Scientist: How does a nanobody grip a site where small threonines and glycines mingle with aliphatic, amide and charged side chains? The target is subunit IIB of the galactitol-specific PTS transporter from Bacillota.

Target sequence: MKNKVVVATGTSHHKTEFAVDFIKDYCKKRKIDAEVKGVNVYEADFNALDPTVIVLIGPNNIKVNRPVVLGTAFVTKIGMEEVCEKIIGYLTK

Starting nanobody: QVQLVESGGGLVQPGGSLRLSCVASGFTLSGNPNIFMGWFRQAPGKEREGLSLIGGDRSGTTSYSDSVKGRFTISRDNAKNTVYLQMNSLKPEDTAVYYCVALDTGLADPPMYWGQGTQVTVSS

In silico complex, binder last:
């Protein structure tokens, strides 16, 4: 089973790294085997990456034919667990 | 130029209620799905804590921290470009400066704009 989470952000490495680490830890605690990777939203090739779900932090005008979950929670730290549950929902369907 | 003006703070007894207001200018919340408004607070000797957000999307997507879920309700009045925080069942631990915030997630490194804050004191 291929479980790939792509965290797509602007240029802030620290915000990307925080979100990636939080999602990794959450998936581990839930015993979900997932690859979690941060990418620059302007440079990413989402077809080549072939993610199960995209977590988007920053520009919300990307056009992709893949599930997108807004990652605003990882900036504000409001509701991060709820967002992680949405992510897992896509990984376990 | 973004401005956020809070009002409605004050002194209240434990178990009481307050409603905070935040009037935004320099942007329009409603109709902008990349924009969120909401509330943070900072208690004495603690770091700022995020409480609630409401989005500019049509349905007004809301989120809450676990610390206030069930007691606080965020809402908006689109005609007044205003968001509210209804705070019920207040506890002494809710004593803090409450800040209105705005976040534009459409930008590459989303900036967070802050109001000046309004004091809420919960004391018997």
């Amino acid at each position: 089973m291929k479980n790939k989470v792509v965290v797509a952000t602007g240029t802030s490495h620290h915000k990307t790294e925080f979100a990636v680490d939080f999602i990794k830890d959450y998936c581990k605690k839930r015993k979900i085997d997932a690859e979690v990777k941060g990418v620059n939203v302007y440079e990413a090739d989402f077809n080549a990456l072939d993610p199960t779900v995209i977590v988007l932090i920053g520009p919300n005008n990307i056009k992709v034919n893949r599930p997108v979950v807004l990652g605003t929670a990882f900036v504000t730290k409001i509701g991060m667990e709820e967002v992680c549950e949405k992510i897992i929902g896509y990984l376990t369907k | 130029q973004v401005q956020l003006v809070e009002s409605g703070g004050g002194l209240v007894q434990p178990g009481g209620s307050l409603r905070l207001s935040c009037v935004a200018s320099g942007f329009t919340l409603s109709g902008n799905p990349n924009i969120f408004m909401g509330w943070f607070r900072q208690a004495p000797g603690k770091e700022r804590e995020g409480l609630s957000l409401i989005g500019g999307d049509r349905s007004g997507t809301t989120s809450y921290s676990d610390s206030v879920k069930g007691r606080f309700t965020i809402s908006r009045d689109n005609a007044k470009n205003t968001v509210y925080l209804q705070m019920n069942s207040l506890k002494p631990e809710d004593t803090a400066v409450y800040y209105c915030v705005a976040l534009d997630t459409g930008l590459a490194d989303p900036p967070m704009y802050w109001g000046q804050g309004t004091q809420v004191t919960v004391s018997s």

Colleague: It has to balance nonpolar packing against hydrogen bonding. All structures and binding outcomes here are computed predictions, not measurements. Numbering runs sequentially along each chain. Each round changes a binder residue in the template, the best design so far, and only improvements carry forward.

Scientist: In CDR2, L53 rests against target T76 and I78. How does L53→Y affect binding?

Colleague: Predicted binding suffers. No reliable pose emerges, so I can only infer that tyrosine is too bulky here.

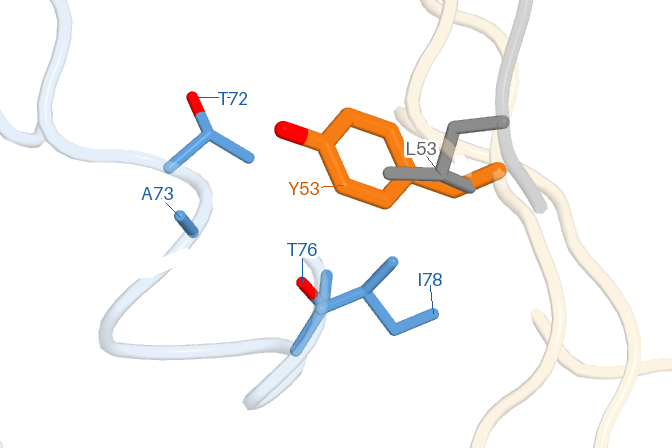
L53→Y beside target T72, A73, T76 and I78, with the old side chain gray, the new one orange and target residues blue. Throughout, dashed lines are the polar contacts of just the one model drawn; the text goes by what most predictions agree on, which may be fewer bonds.

Scientist: In CDR3, D109 forms a salt bridge with target K15. Does D109→E bind more tightly than the template?

Colleague: No, about as tightly, by prediction. The longer glutamate packs against target T11 and hydrogen-bonds to it and the S12 backbone, perhaps offsetting the lost bridge.

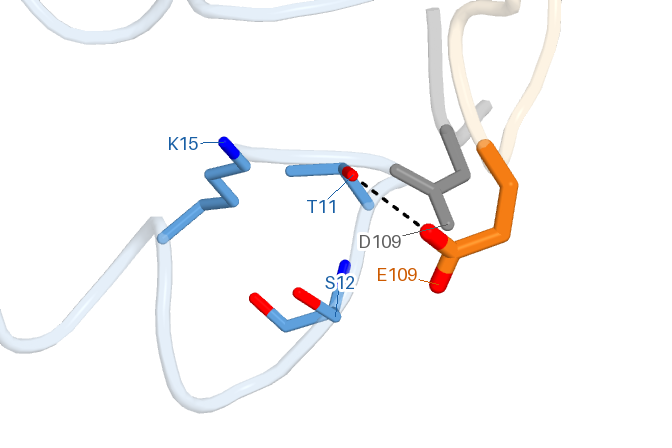
D109→E with target T11, S12 and K15.

Scientist: T105 in CDR3 lies against target T72. Is T105→A likely to gain or lose affinity?

Colleague: Neither; predicted affinity holds. Alanine only grazes target G58 and T72, but binder L103 settles onto T72, which may compensate.

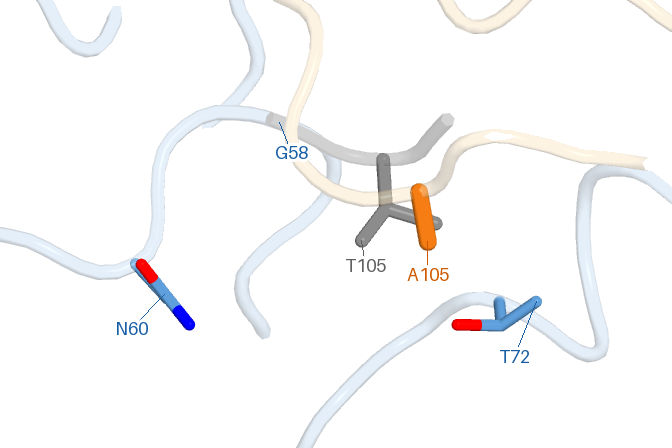
T105→A with target G58, N60 and T72.

Scientist: L103, also in CDR3, just brushes target T72, V75 and T76. Would L103→A be a step backward?

Colleague: Yes, modelled binding worsens, and the binder has no dependable placement. Leucine may fill more useful space than its light contacts suggest.

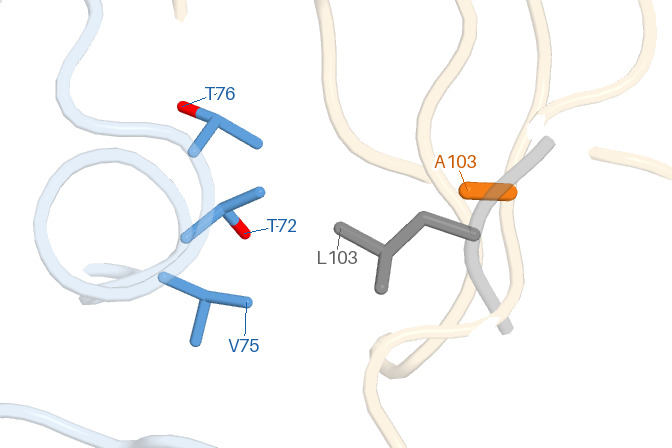
L103→A with target T72, V75 and T76.

Scientist: P110 in CDR3 hardly reaches target K15. What is the effect of P110→L?

Colleague: Predicted binding improves, and this becomes the template. Leucine packs against target T11, while binder D109 loses its salt bridge to K15. The new packing, or a freer backbone, seems to outweigh that loss.

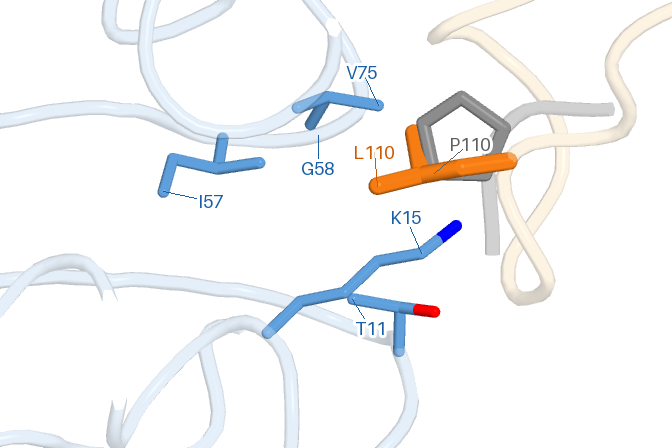
P110→L with target T11, K15, I57, G58 and V75.

Scientist: D109 now only skims target T11 and K15. Does D109→L tighten binding?

Colleague: No, it is predicted to bind less tightly. Leucine skims the same residues, so contacts don't explain it. The position may face water, which suits a polar group.

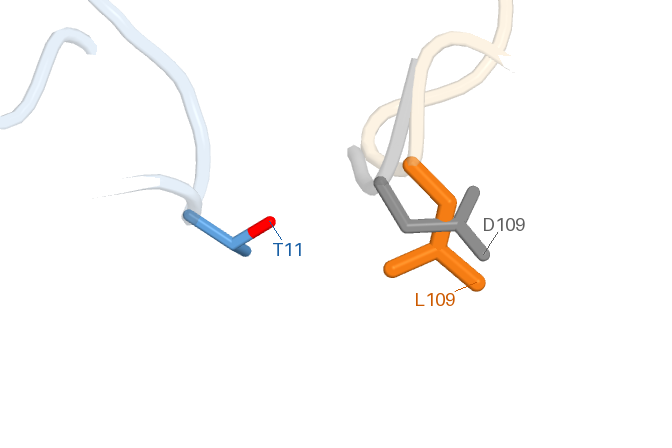
D109→L with target T11.

Scientist: F36 in CDR1 sits on target T72. Does F36→H gain or lose affinity?

Colleague: Computed affinity stays about level. Histidine also sits on T72, suggesting that a smaller, more polar ring can do the job.

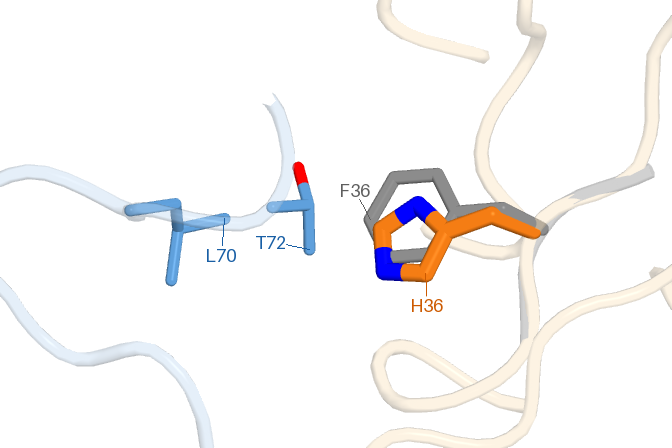
F36→H with target L70 and T72.

Scientist: Back at D109, with its faint contacts to target T11 and K15, would D109→I be a step backward or forward?

Colleague: Backward, in the prediction. Isoleucine merely grazes T11, though binder N34 gains a hydrogen bond to target N60. Like leucine, it probably gives up favorable hydration for little packing.

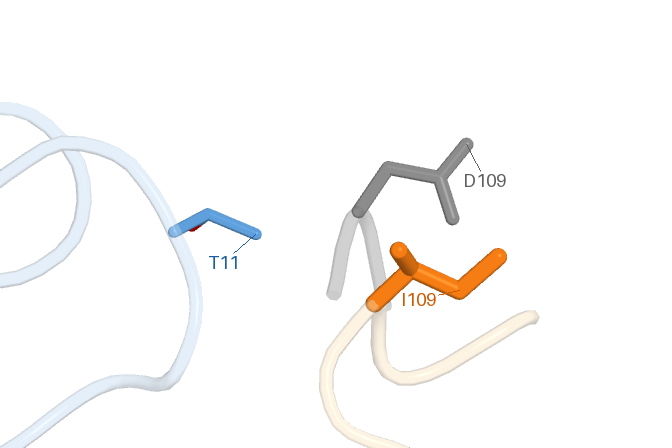
D109→I with target T11.

Scientist: What does L53→V do, given the leucine's packing against target T76 and I78?

Colleague: Predicted binding is essentially unaltered. Valine keeps T76 and loses I78, while binder D66 is no longer near the like-charged target E81. Less repulsion may balance less packing.

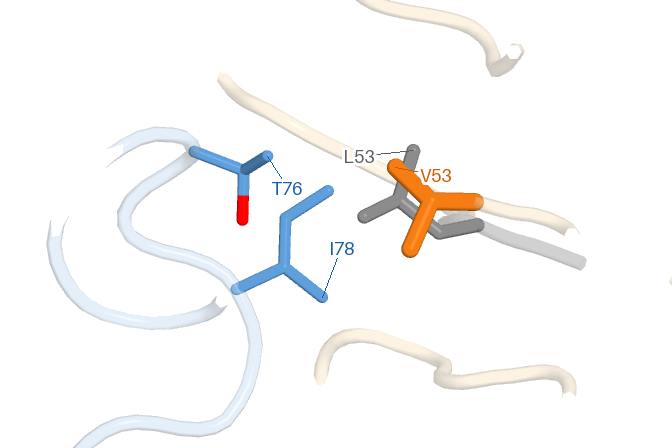
L53→V with target T76 and I78.

Scientist: M112 in CDR3 makes only glancing contact with target T76 in this template. Does M112→H bind more tightly?

Colleague: No, predicted binding is far weaker, with no convincing pose. A rigid, polar ring may fit poorly where flexible, nonpolar methionine lies.

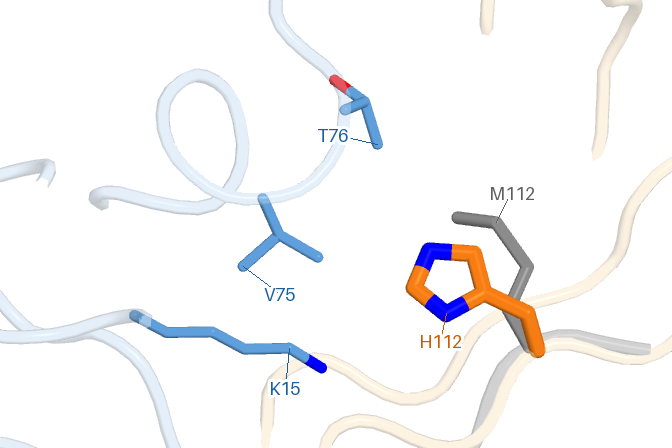
M112→H, laid onto the earlier design's pose, with target K15, V75 and T76.

Scientist: L110 leans on target T11. Which way does L110→I move affinity?

Colleague: It is expected to hold. Isoleucine packs against target I57, G58 and V75 instead. Binder T105 gains hydrogen bonds with target N60, but binder F36 comes off target T72, apparently an even trade.

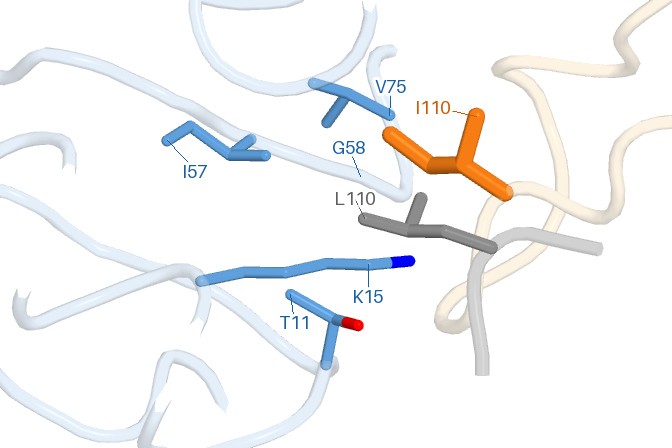
L110→I with target T11, K15, I57, G58 and V75.

Scientist: L103 now rests on target V75. Would L103→H set the binder back?

Colleague: Yes, modelled binding worsens sharply, and no trustworthy pose appears. Together with the alanine result, this suggests the position needs both bulk and nonpolar character.

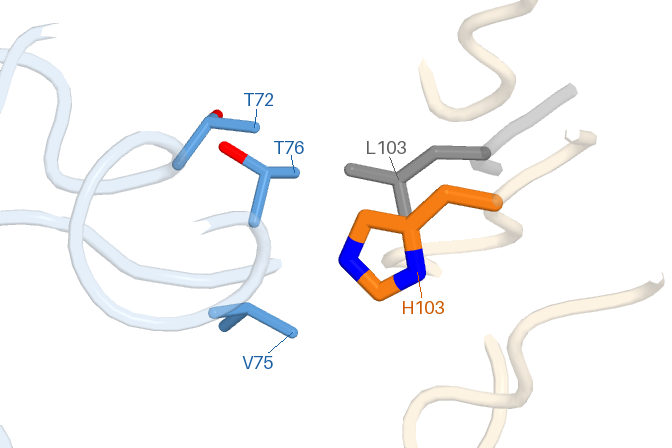
L103→H with target T72, V75 and T76.

Scientist: The backbone of A108 in CDR3 hydrogen-bonds to target T11. How would you characterise A108→H?

Colleague: As neutral for predicted binding. Histidine packs against T11 and bonds to the backbone of target G10, which may simply replace the earlier bond.

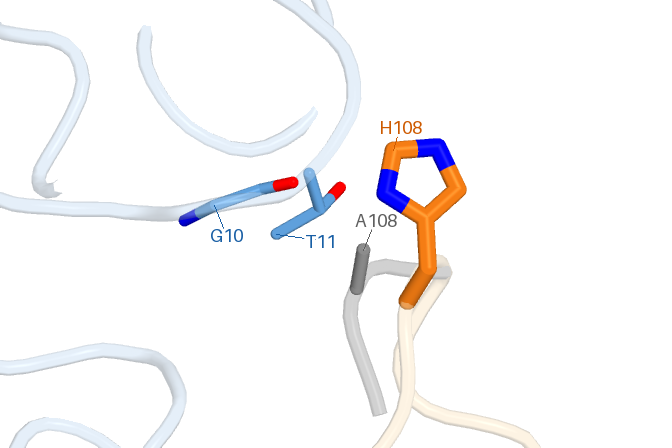
A108→H with target G10 and T11.

Scientist: From that same alanine, bonded to target T11, does A108→P give tighter binding?

Colleague: Yes, it is predicted to bind more tightly, and it joins the template. Proline packs against T11. Since histidine does so without benefit, the gain may come from proline stiffening the loop in a suitable shape.

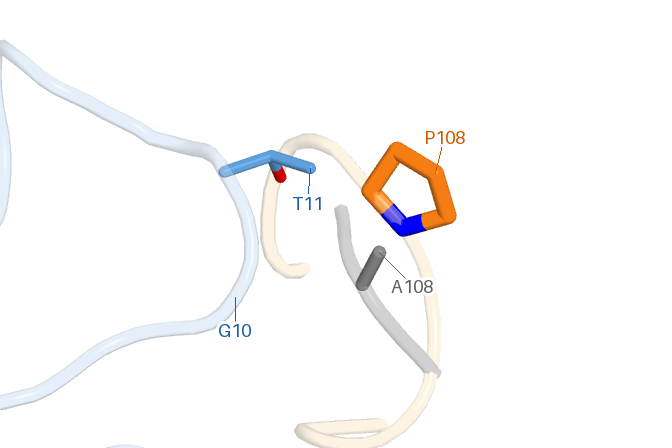
A108→P with target G10 and T11.

Scientist: T105 now lightly touches target I57, G58, P59 and T72. Should T105→V gain or lose affinity?

Colleague: It gains predicted affinity and is carried forward. Valine packs against G58, although binder L110 loses packing with target K15. A methyl replaces the hydroxyl at nearly the same size, which probably makes burial against glycine's exposed backbone cheaper.

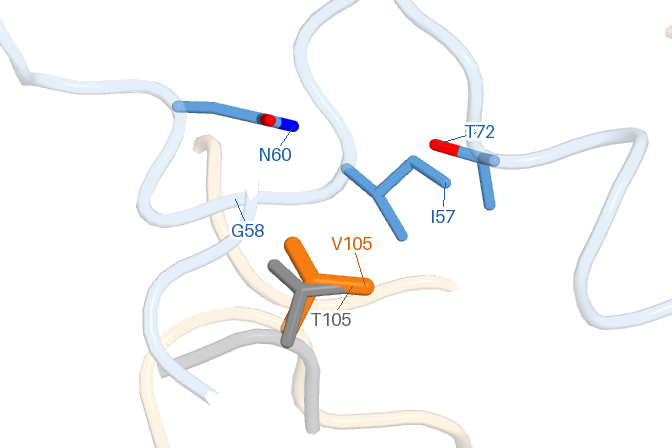
T105→V with target I57, G58, N60 and T72.

Scientist: N34 in CDR1 hydrogen-bonds to target N61 and the N60 backbone. Is N34→F a step forward or backward?

Colleague: A large step backward for computed binding. Phenylalanine finds no lasting contact, binder P33 loses its backbone bond to target N60, and binder V105 leaves target G58. The amide probably anchors this region, and a phenyl ring cannot replace its bonds.

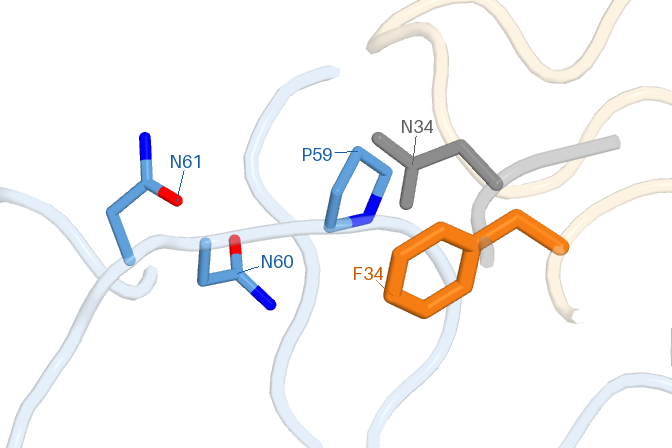
N34→F with target P59, N60 and N61.

Scientist: D109 still only brushes target T11 and K15. What effect does D109→N have?

Colleague: Predicted binding is about the same. Asparagine just grazes K15. With glutamate also tolerated, and leucine and isoleucine disfavored, polarity seems to matter more than charge.

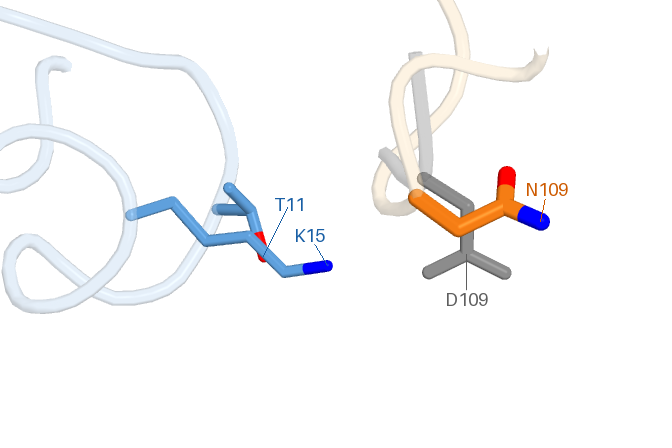
D109→N with target T11 and K15.

Scientist: V105 sits against target G58. Does V105→S bind more tightly than the template?

Colleague: No, far less tightly, by prediction. Serine makes a backbone-to-backbone bond with target N60, but binder P33 and N34 lose their bonds to that residue. Binder L103 shifts from target V75 to T72, while binder F40 and L110 pick up target I78 and V75, respectively. Since alanine matches threonine in an earlier template, small size alone seems an unlikely cause; a hydroxyl without nonpolar bulk may be the trouble.

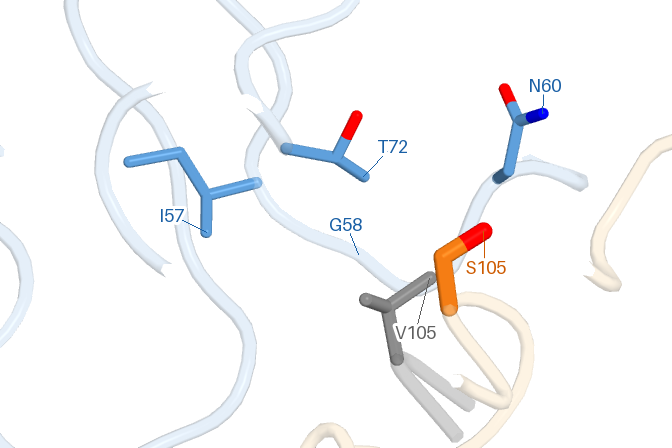
V105→S with target I57, G58, N60 and T72.

Scientist: Which design is best overall?

Colleague: The one carrying T105→V + A108→P + P110→L. Its predicted binding is far better than the starting design's, with moderate confidence in the modelled interface.

Final sequence: QVQLVESGGGLVQPGGSLRLSCVASGFTLSGNPNIFMGWFRQAPGKEREGLSLIGGDRSGTTSYSDSVKGRFTISRDNAKNTVYLQMNSLKPEDTAVYYCVALDVGLPDLPMYWGQGTQVTVSS

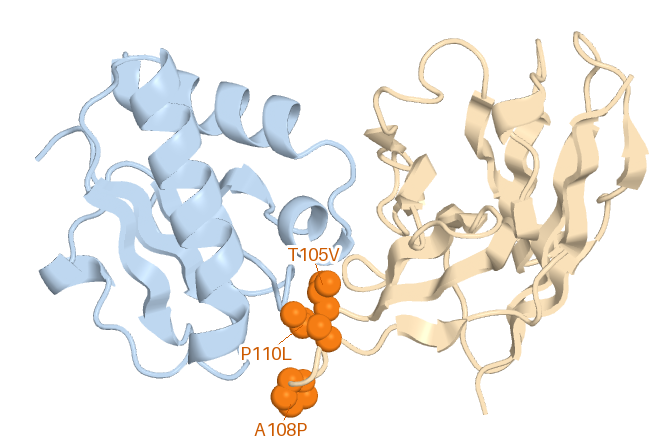
The final complex, with the target pale blue, the binder pale orange and the side chains from T105→V + A108→P + P110→L as orange spheres.

Scientist: So what does this target want from a binder?

Colleague: The predictions favor nonpolar packing beside a polar anchor. Binder P33 and N34 supply that anchor at target N60 and N61. In CDR3 they favor leucine at 103 against target V75, valine at 105 against target G58, and proline at 108, whose backbone bonds to target T11 in the final model. Leucine or isoleucine suits 110 and methionine suits 112, though neither position shows a firm final contact.

Elsewhere, a ring at binder 36 covers target T72, and an aliphatic residue at 53 meets target T76, with leucine also reaching I78. Framework F40 packs against target T76 and framework K69 pairs with target E82, but neither is tested by a change.

The predictions favor keeping binder 109 polar, and avoiding tyrosine at 53, alanine or histidine at 103, serine at 105, histidine at 112 and phenylalanine in place of the amide at 34.